# Recognition of a Bacillota sporulation protein by an antibody Fv

The surface covered by this antibody Fv consisted mainly of β-strands and adjoining loops of a sporulation protein from Bacillota. It presented leucine, alanine, methionine and tyrosine side chains beside a cluster of acidic and basic residues. All structures and binding effects described here were computed, not measured.

Target sequence: MARKLSPAERASEIFELPLESFAGVPKLTVTGRSYAVVEHHKGLSLYTKERIEVEGSRVRLCISGTDLSLAAMDREVLILRGEILSAEFE

Starting Fv: VH: QVQLVQSGAEVKKPGASVKVSCKASGYTFQGRLLHWVRQAPGQGLEWIGYIDPRDGKAYYNQKFKNRVTMTRDTSTSTAYMELSRLRSEDTAVYYCARQLIIIEDRLTLKLIWGQGTTLTVSS VL: DIQMTQSPSSLSASVGDRVTITCKASQSLDNSYDNNINWYQQKPGKAPKLLIYAVDILESGVPSRFSGSGSGTDFTLTISPVQAEDFATYYCQQFHYSYLTFGAGTKLELK

This is the structural model for those sequences.
Amino acid sequence: MARKLSPAERASEIFELPLESFAGVPKLTVTGRSYAVVEHHKGLSLYTKERIEVEGSRVRLCISGTDLSLAAMDREVLILRGEILSAEFE
Amino acid sequence: QVQLVQSGAEVKKPGASVKVSCKASGYTFQGRLLHWVRQAPGQGLEWIGYIDPRDGKAYYNQKFKNRVTMTRDTSTSTAYMELSRLRSEDTAVYYCARQLIIIEDRLTLKLIWGQGTTLTVSS
Amino acid sequence: DIQMTQSPSSLSASVGDRVTITCKASQSLDNSYDNNINWYQQKPGKAPKLLIYAVDILESGVPSRFSGSGSGTDFTLTISPVQAEDFATYYCQQFHYSYLTFGAGTKLELK
């Protein structure tokens, strides 16, 4: 192996989603209640243990829970861990 | 250019209240947290809390929770911090500061500061 | 809550010296999302001026004689060489999520 897969590449394989699909809108994929992948983000507006708000082009994704944290990130993908209690699009 | 312009100096007596304003320009006011920080003369910086201008929800440092109220007016892009039951120890410069979150190869958080508002609490 | 212990509280130096100021976090901050250490310079009557953010990134317009480093619990600001305009108070500041914690400050004085 010349290179390990990034968290974003691993998430793409797990969920069978092409990285280029649905460009411009945030996409949330939740596995169980402790692992989430957010694709096509335009950054964060809020980062707390209880609430993470992700910006999109026309919509904001608001994730609520306990002990939330970023497990990995890059310019395209965020991987979240913690106890995820709700997610809302605004 | 991002600017936070705060209200002018205040002189108050013990037991009174003060309301400091912070007018934002040069960015989308509802999109970023706004913090309040104070500094007593000759002392360090002390975090009071933050407000989310979108919904007006605030988080208060436990030290202040029963005496501070943060509000905002989205139509004027102005945040307010009200401190009640003033004591001489509340004499300080009060700053508002806008939070910026940047994601590139890592998470980066920064503050952009207002000019400060001097509060003097004396008999 | 995370506490930041800043040392020394004051420091005397001459122009041309190399100065190191330290901050220690009360719990380990790995180089991930809670490892946002900022450094400020403050002169009397002025708001804090950002020098370094994200541990080691120099803010635009700040001279390269300022540098930051550290990991885990231990972080440093280095000024080398000290210039006449650098006599001021310096603060470290940590983001833990969106919660702020400040060091108590280090006053850098002319020897």

The prefixes H: and L: mark the binder's heavy and light chains, and target residues carry no prefix. Numbering is sequential along each chain. Each candidate was made from, and compared with, the parent sequence, meaning the best design up to that point.

## 1. H:L107D/L:Y97W

H:Leu107, in CDR-H3, rested against Tyr47, Leu70 and Met73. L:Tyr97, in CDR-L3, touched Tyr47, Thr48, Lys49, Leu68 and Ser69 and hydrogen-bonded to the Leu68 backbone. Together, the changes to aspartate and tryptophan yielded a predicted looser binder.

No reliable pose emerged. A charge on a nonpolar patch or an oversized ring could have been responsible.

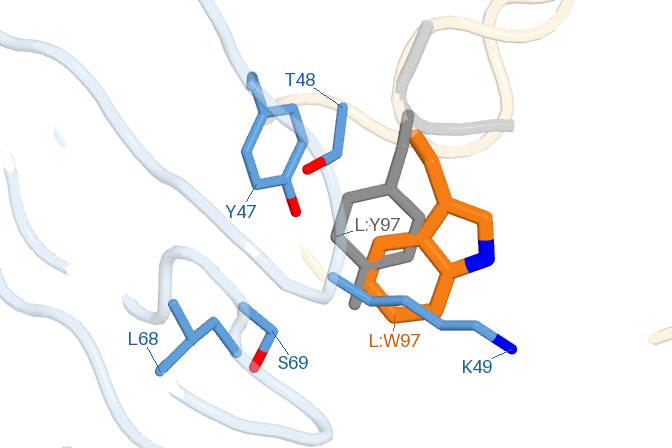
L:Y97W is shown beside Tyr47, Lys49 and Leu68, with the old side chain gray, the new one orange and target residues blue. Only one of the repeated predictions is pictured each time, with dashes for its possible hydrogen bonds; the discussion ignores those that don't recur across predictions.

## 2. H:G31R

H:Gly31, in CDR-H1, only grazed Ser45. Introducing arginine was a predicted improvement for binding, and this candidate became the parent sequence.

H:Arg31 lay against Arg60 despite their like charges. Nearby, H:Arg54 shifted its packing from Arg60 to Arg51, and H:Asp52 no longer sat close to Glu53. Added contact and reduced repulsion between the acids may have outweighed the cost of pairing arginines.

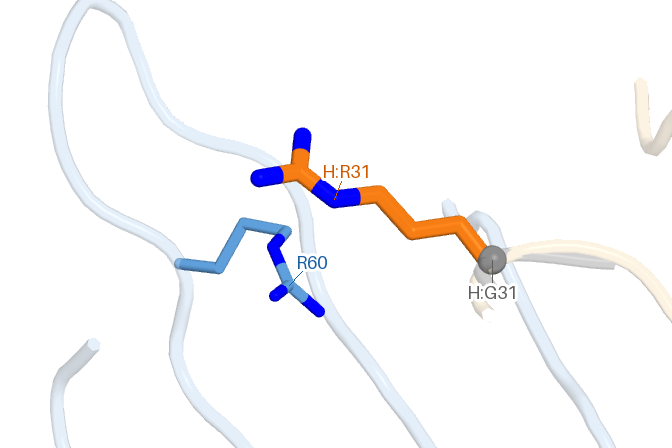
H:G31R is shown beside Arg60, with the old binder laid onto the new pose.

## 3. L:Y33F

L:Tyr33, in CDR-L1, covered Ala71, Ala72 and Met73. In the phenylalanine variant, modelled binding was weaker than in the parent sequence, so tyrosine stayed.

The new ring kept those contacts and added Leu70. Elsewhere, H:Arg32 reached Ser45, while L:Asp34 lost its packing against Tyr47. The hydroxyl apparently mattered, although the contacts did not show how.

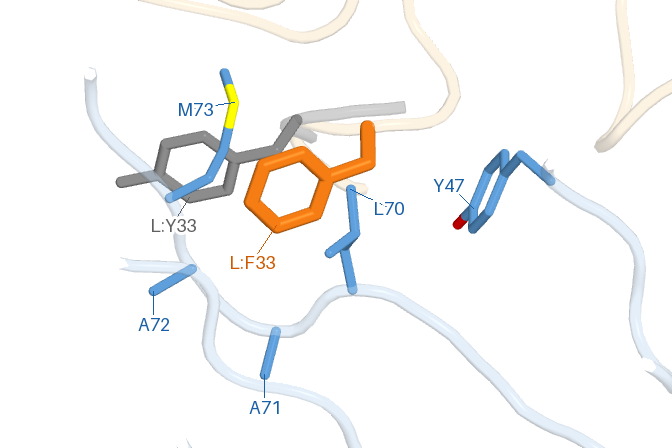
L:Y33F is shown with Tyr47 and the stretch from Leu70 to Met73.

## 4. H:L107G

In the parent sequence, H:Leu107 contacted Leu44, Tyr47 and Leu70. The computed outcome of changing it to glycine was a large loss of binding, and leucine was retained.

The complex could not be modelled with confidence. Removing the side chain probably left a hydrophobic patch uncovered and may also have made the loop more flexible.

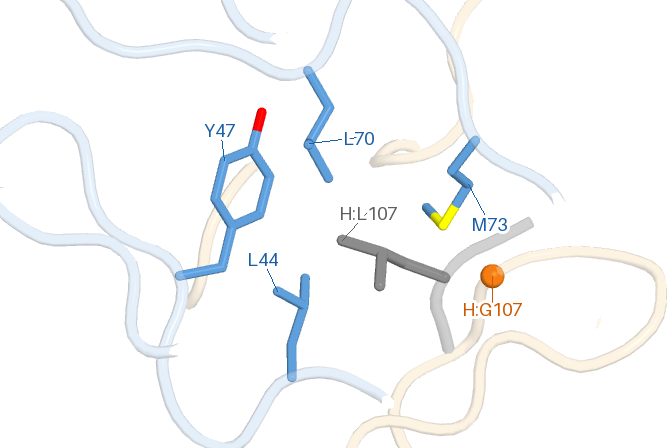
H:L107G is shown with Leu44, Tyr47, Leu70 and Met73.

## 5. L:Y33D

The ring of L:Tyr33 lay across Ala71, Ala72 and Met73. When aspartate was introduced, predicted binding was weakened, and the change was dropped.

L:Asp33 made no lasting target contact. Among other shifts, L:Asp34 lost its hydrogen bond to Tyr47, and H:Asp52 again approached Glu53. A short, charged side chain seemed a poor substitute for a ring on this nonpolar strand.

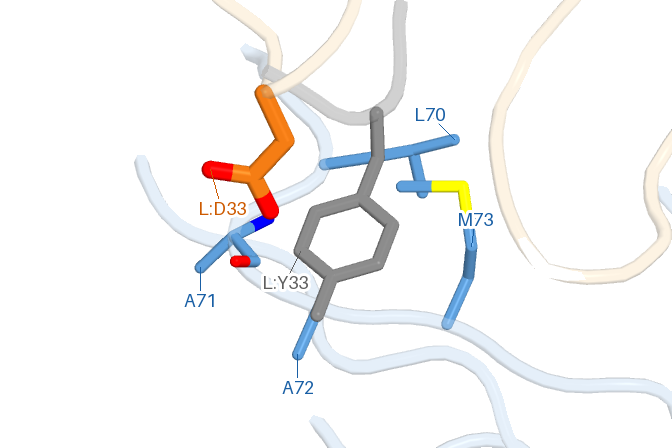
L:Y33D is shown with Leu70, Ala71, Ala72 and Met73.

## 6. H:R31K/L:D34S

H:Arg31 leaned on Arg60, while L:Asp34, in CDR-L1, both touched and hydrogen-bonded to Tyr47. Lysine and serine, applied together, yielded a binder expected to hold more loosely, and neither was kept.

H:Lys31 merely brushed Ser45, Glu55 to Ser57, and Arg60. L:Ser34 scarcely reached Tyr47, and H:Arg54 lost its packing against Arg51. Thinner contact at either changed site could have explained the loss.

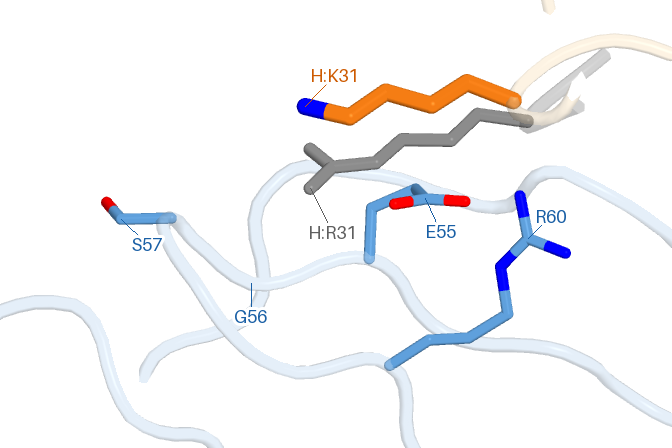
H:R31K is shown near Glu55, Gly56, Ser57 and Arg60, with the old binder laid onto the new pose.

## 7. L:Y97I

L:Tyr97 spanned Tyr47 to Lys49, Leu68 and Ser69, with a hydrogen bond to the Leu68 backbone. Introduced here, isoleucine was a computed improvement for binding and entered the parent sequence alongside H:G31R.

L:Ile97 retained only Tyr47, Thr48 and Lys49. However, H:Arg32 now met Ser45, H:Leu33 met Thr48, and H:Asp52 formed a salt bridge with Arg51. The smaller side chain may have let the heavy chain settle more closely.

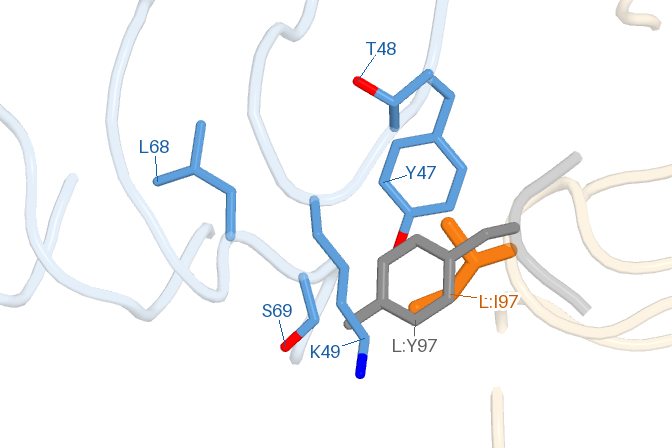
L:Y97I is shown with Tyr47, Thr48, Lys49, Leu68 and Ser69.

## 8. H:R32S/H:L107V

H:Arg32, in CDR-H1, touched Ser45, and H:Leu107 touched Tyr47 and Leu70. In the variant carrying serine and valine, predicted binding was far weaker than in the parent sequence, which was retained.

No dependable pose was obtained. Both side chains were shorter and may have failed to reach their partners, but their effects could not be separated.

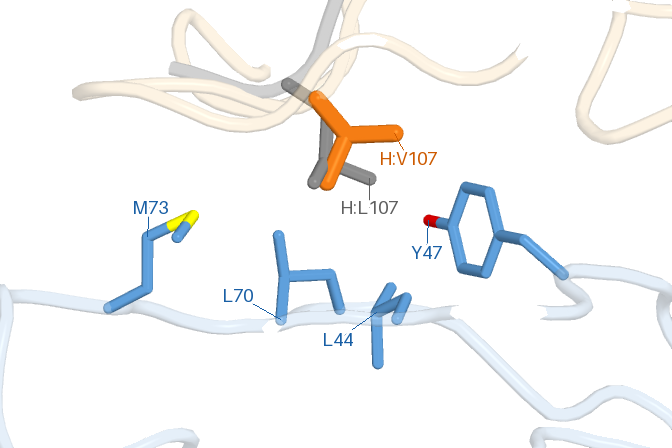
H:L107V is shown with Leu44, Tyr47, Leu70 and Met73.

## 9. H:R31K/H:L107V

In the current parent sequence, H:Arg31 formed a salt bridge with Glu55 while lying against Arg60, and H:Leu107 covered Tyr47 and Leu70. The modelled outcome of introducing lysine and valine was a large loss of binding, so both were discarded.

The binding geometry remained uncertain. Valine, shared with candidate 8, was the likelier cause, although it was not tested alone.

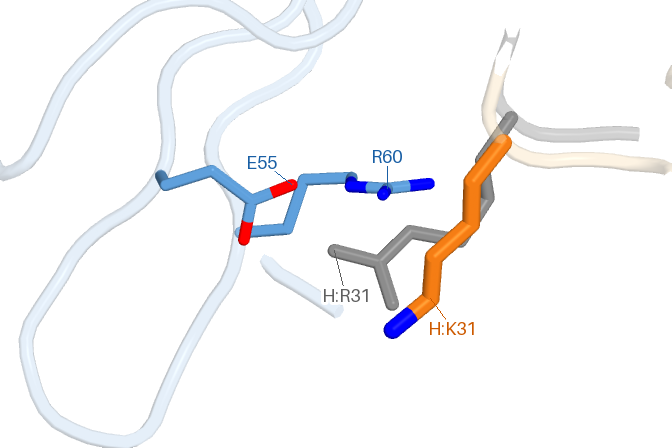
H:R31K is shown with Glu55 and Arg60.

## 10. H:Y50T

H:Tyr50, in CDR-H2, rested on Thr48. When threonine took its place, computed binding was greatly weakened, and tyrosine stayed.

There was no trustworthy pose to inspect. The modest contact hardly explained so large an effect, and the ring may also have supported neighbouring binder loops.

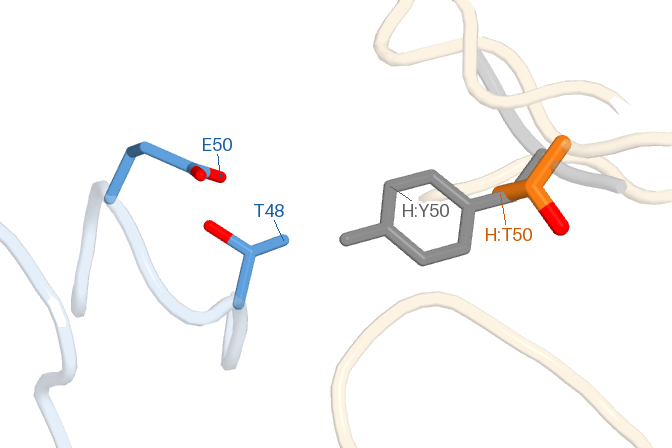
H:Y50T is shown with Thr48 and Glu50.

## 11. L:D34S

L:Asp34 lay against Tyr47 and hydrogen-bonded to it. Serine, applied alone, yielded a binder predicted to be about equivalent to the parent sequence, which remained in place.

L:Ser34 preserved the hydrogen bond, and the backbone of L:Tyr33 also bonded to Tyr47. Meanwhile, H:Ile103 lost contact with Gly43, and H:Leu107 with Leu70. These shifts plausibly cancelled.

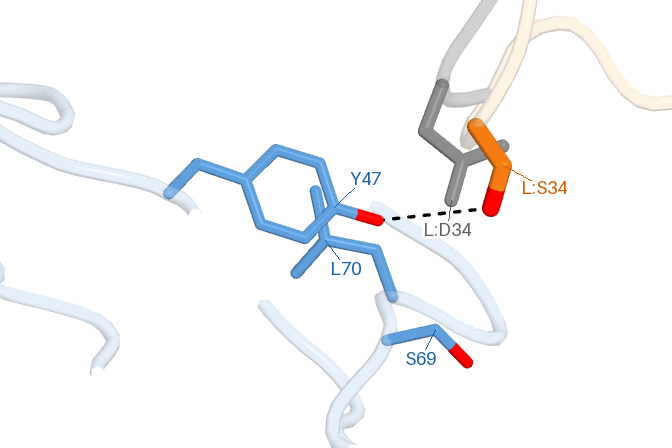
L:D34S is shown with Tyr47, Ser69 and Leu70.

## 12. H:R31G/H:R54K

H:Arg31 engaged Glu55 and Arg60. H:Arg54, in CDR-H2, touched Arg51 and formed salt bridges with Glu53 and Glu90. Introduced together, glycine and lysine were a predicted setback for binding and were not carried forward.

H:Lys54 kept the same partners, whereas H:Gly31 only skimmed Ser45. Together with candidate 2, this pointed to the loss of H:Arg31 as the probable cause.

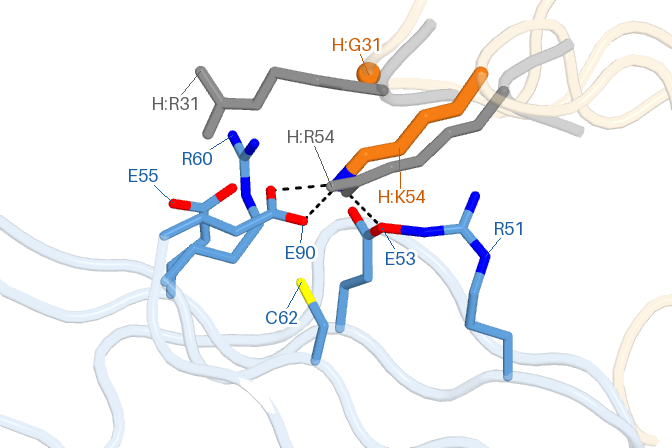
H:R31G/H:R54K is shown with Arg51, Glu53, Glu55, Arg60 and Glu90.

## 13. H:L109Q

H:Leu109, in CDR-H3, had no persistent contact with the target. In the glutamine variant, modelled binding was about as strong as in the parent sequence, and the change was not adopted.

H:Gln109 just reached Tyr47, while the H:Asp52 salt bridge to Arg51 and the L:Asp34 packing against Tyr47 disappeared. Its peripheral location may have allowed this position to accept a polar residue.

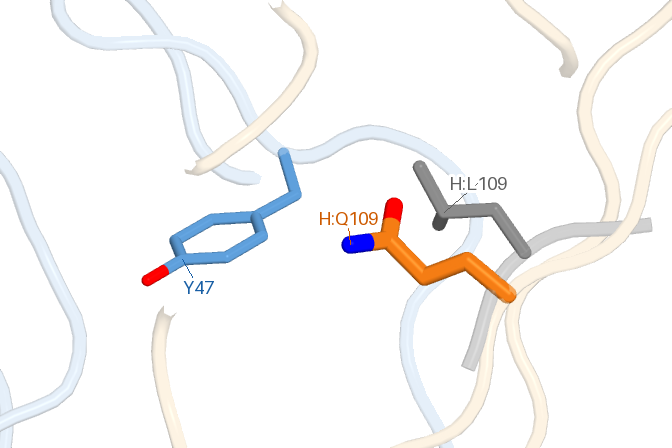
H:L109Q is shown beside Tyr47.

## 14. H:L109Q/L:D34S

This candidate combined the changes at H:Leu109, which lacked a stable target contact, and L:Asp34, which touched and hydrogen-bonded to Tyr47. The predicted outcome was a gain in binding, and both entered the parent sequence.

Both new residues lightly touched Tyr47, and L:Ser34 also grazed Ser69 and Leu70. As in candidate 11, the L:Tyr33 backbone bonded to Tyr47 and H:Ile103 left Gly43, but here H:Leu107 kept its contact with Leu70. Since neither change had helped alone, they may have cooperated in adjusting the fit around Tyr47.

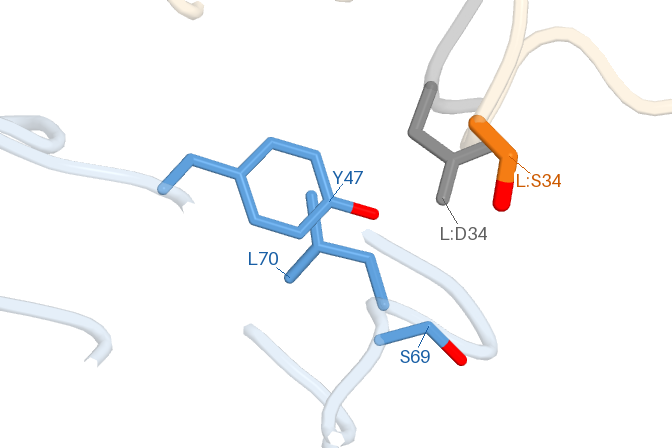
L:D34S is shown near Tyr47, Ser69 and Leu70.

## 15. H:R31Q/L:I97M

H:Arg31 lay against Arg60, and L:Ile97 against Tyr47, Thr48 and Lys49. When glutamine and methionine were introduced, computed binding was weakened, and the parent sequence stood.

H:Gln31 made only glancing contact with Ser45, Glu55 and Arg60. L:Met97 added Ser69, and the light chain gained hydrogen bonds to Tyr47, but H:Arg32, H:Leu33 and H:Ile101 lost Ser45, Thr48 and Leu46, respectively. Poorer heavy-chain packing, caused by either change, may have dominated.

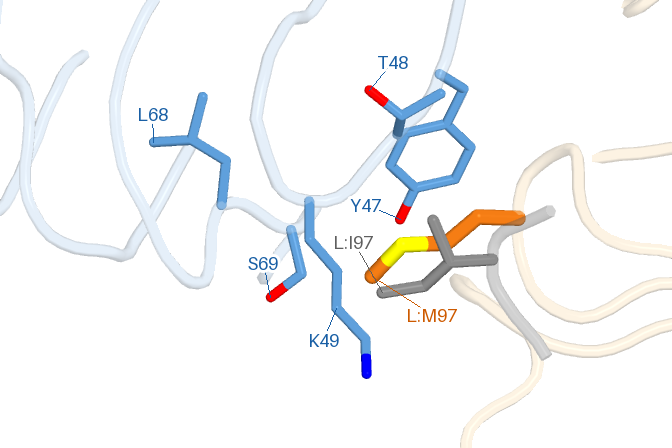
L:I97M is shown with Tyr47, Thr48, Lys49, Leu68 and Ser69.

## The resulting design and the target's preferences

Candidate 14 ranked highest in the series. It carried H:G31R/H:L109Q/L:D34S/L:Y97I and was predicted to bind far better than the starting Fv, with an interface modelled at moderate confidence.

Final Fv: VH: QVQLVQSGAEVKKPGASVKVSCKASGYTFQRRLLHWVRQAPGQGLEWIGYIDPRDGKAYYNQKFKNRVTMTRDTSTSTAYMELSRLRSEDTAVYYCARQLIIIEDRLTQKLIWGQGTTLTVSS VL: DIQMTQSPSSLSASVGDRVTITCKASQSLDNSYSNNINWYQQKPGKAPKLLIYAVDILESGVPSRFSGSGSGTDFTLTISPVQAEDFATYYCQQFHISYLTFGAGTKLELK

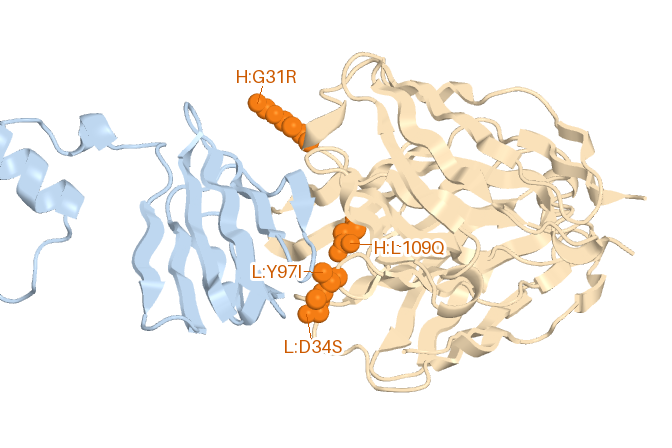
The final complex is shown with the target pale blue, the binder pale orange and the side chains that differ from the start as orange spheres.

The predictions favored hydrophobic coverage of Tyr47 and the stretch from Leu70 to Met73. This meant leucine at H:107, tyrosine at L:33, and isoleucine over tyrosine at L:97, with H:Tyr50 resting on Thr48. H:Ile101 and H:Ile103 extended the coverage around Leu44 but were never varied.

At the charged edge, the models preferred arginine at H:31, even beside Arg60, while a basic residue at H:54 paired with Glu53 and Glu90. Near Tyr47, the uncharged polar residues H:Gln109 and L:Ser34 were favored only in combination.

The predictions argued most strongly against shrinking H:Leu107 or H:Tyr50. They also disfavored removing the hydroxyl of L:Tyr33 or replacing its ring with an acidic side chain.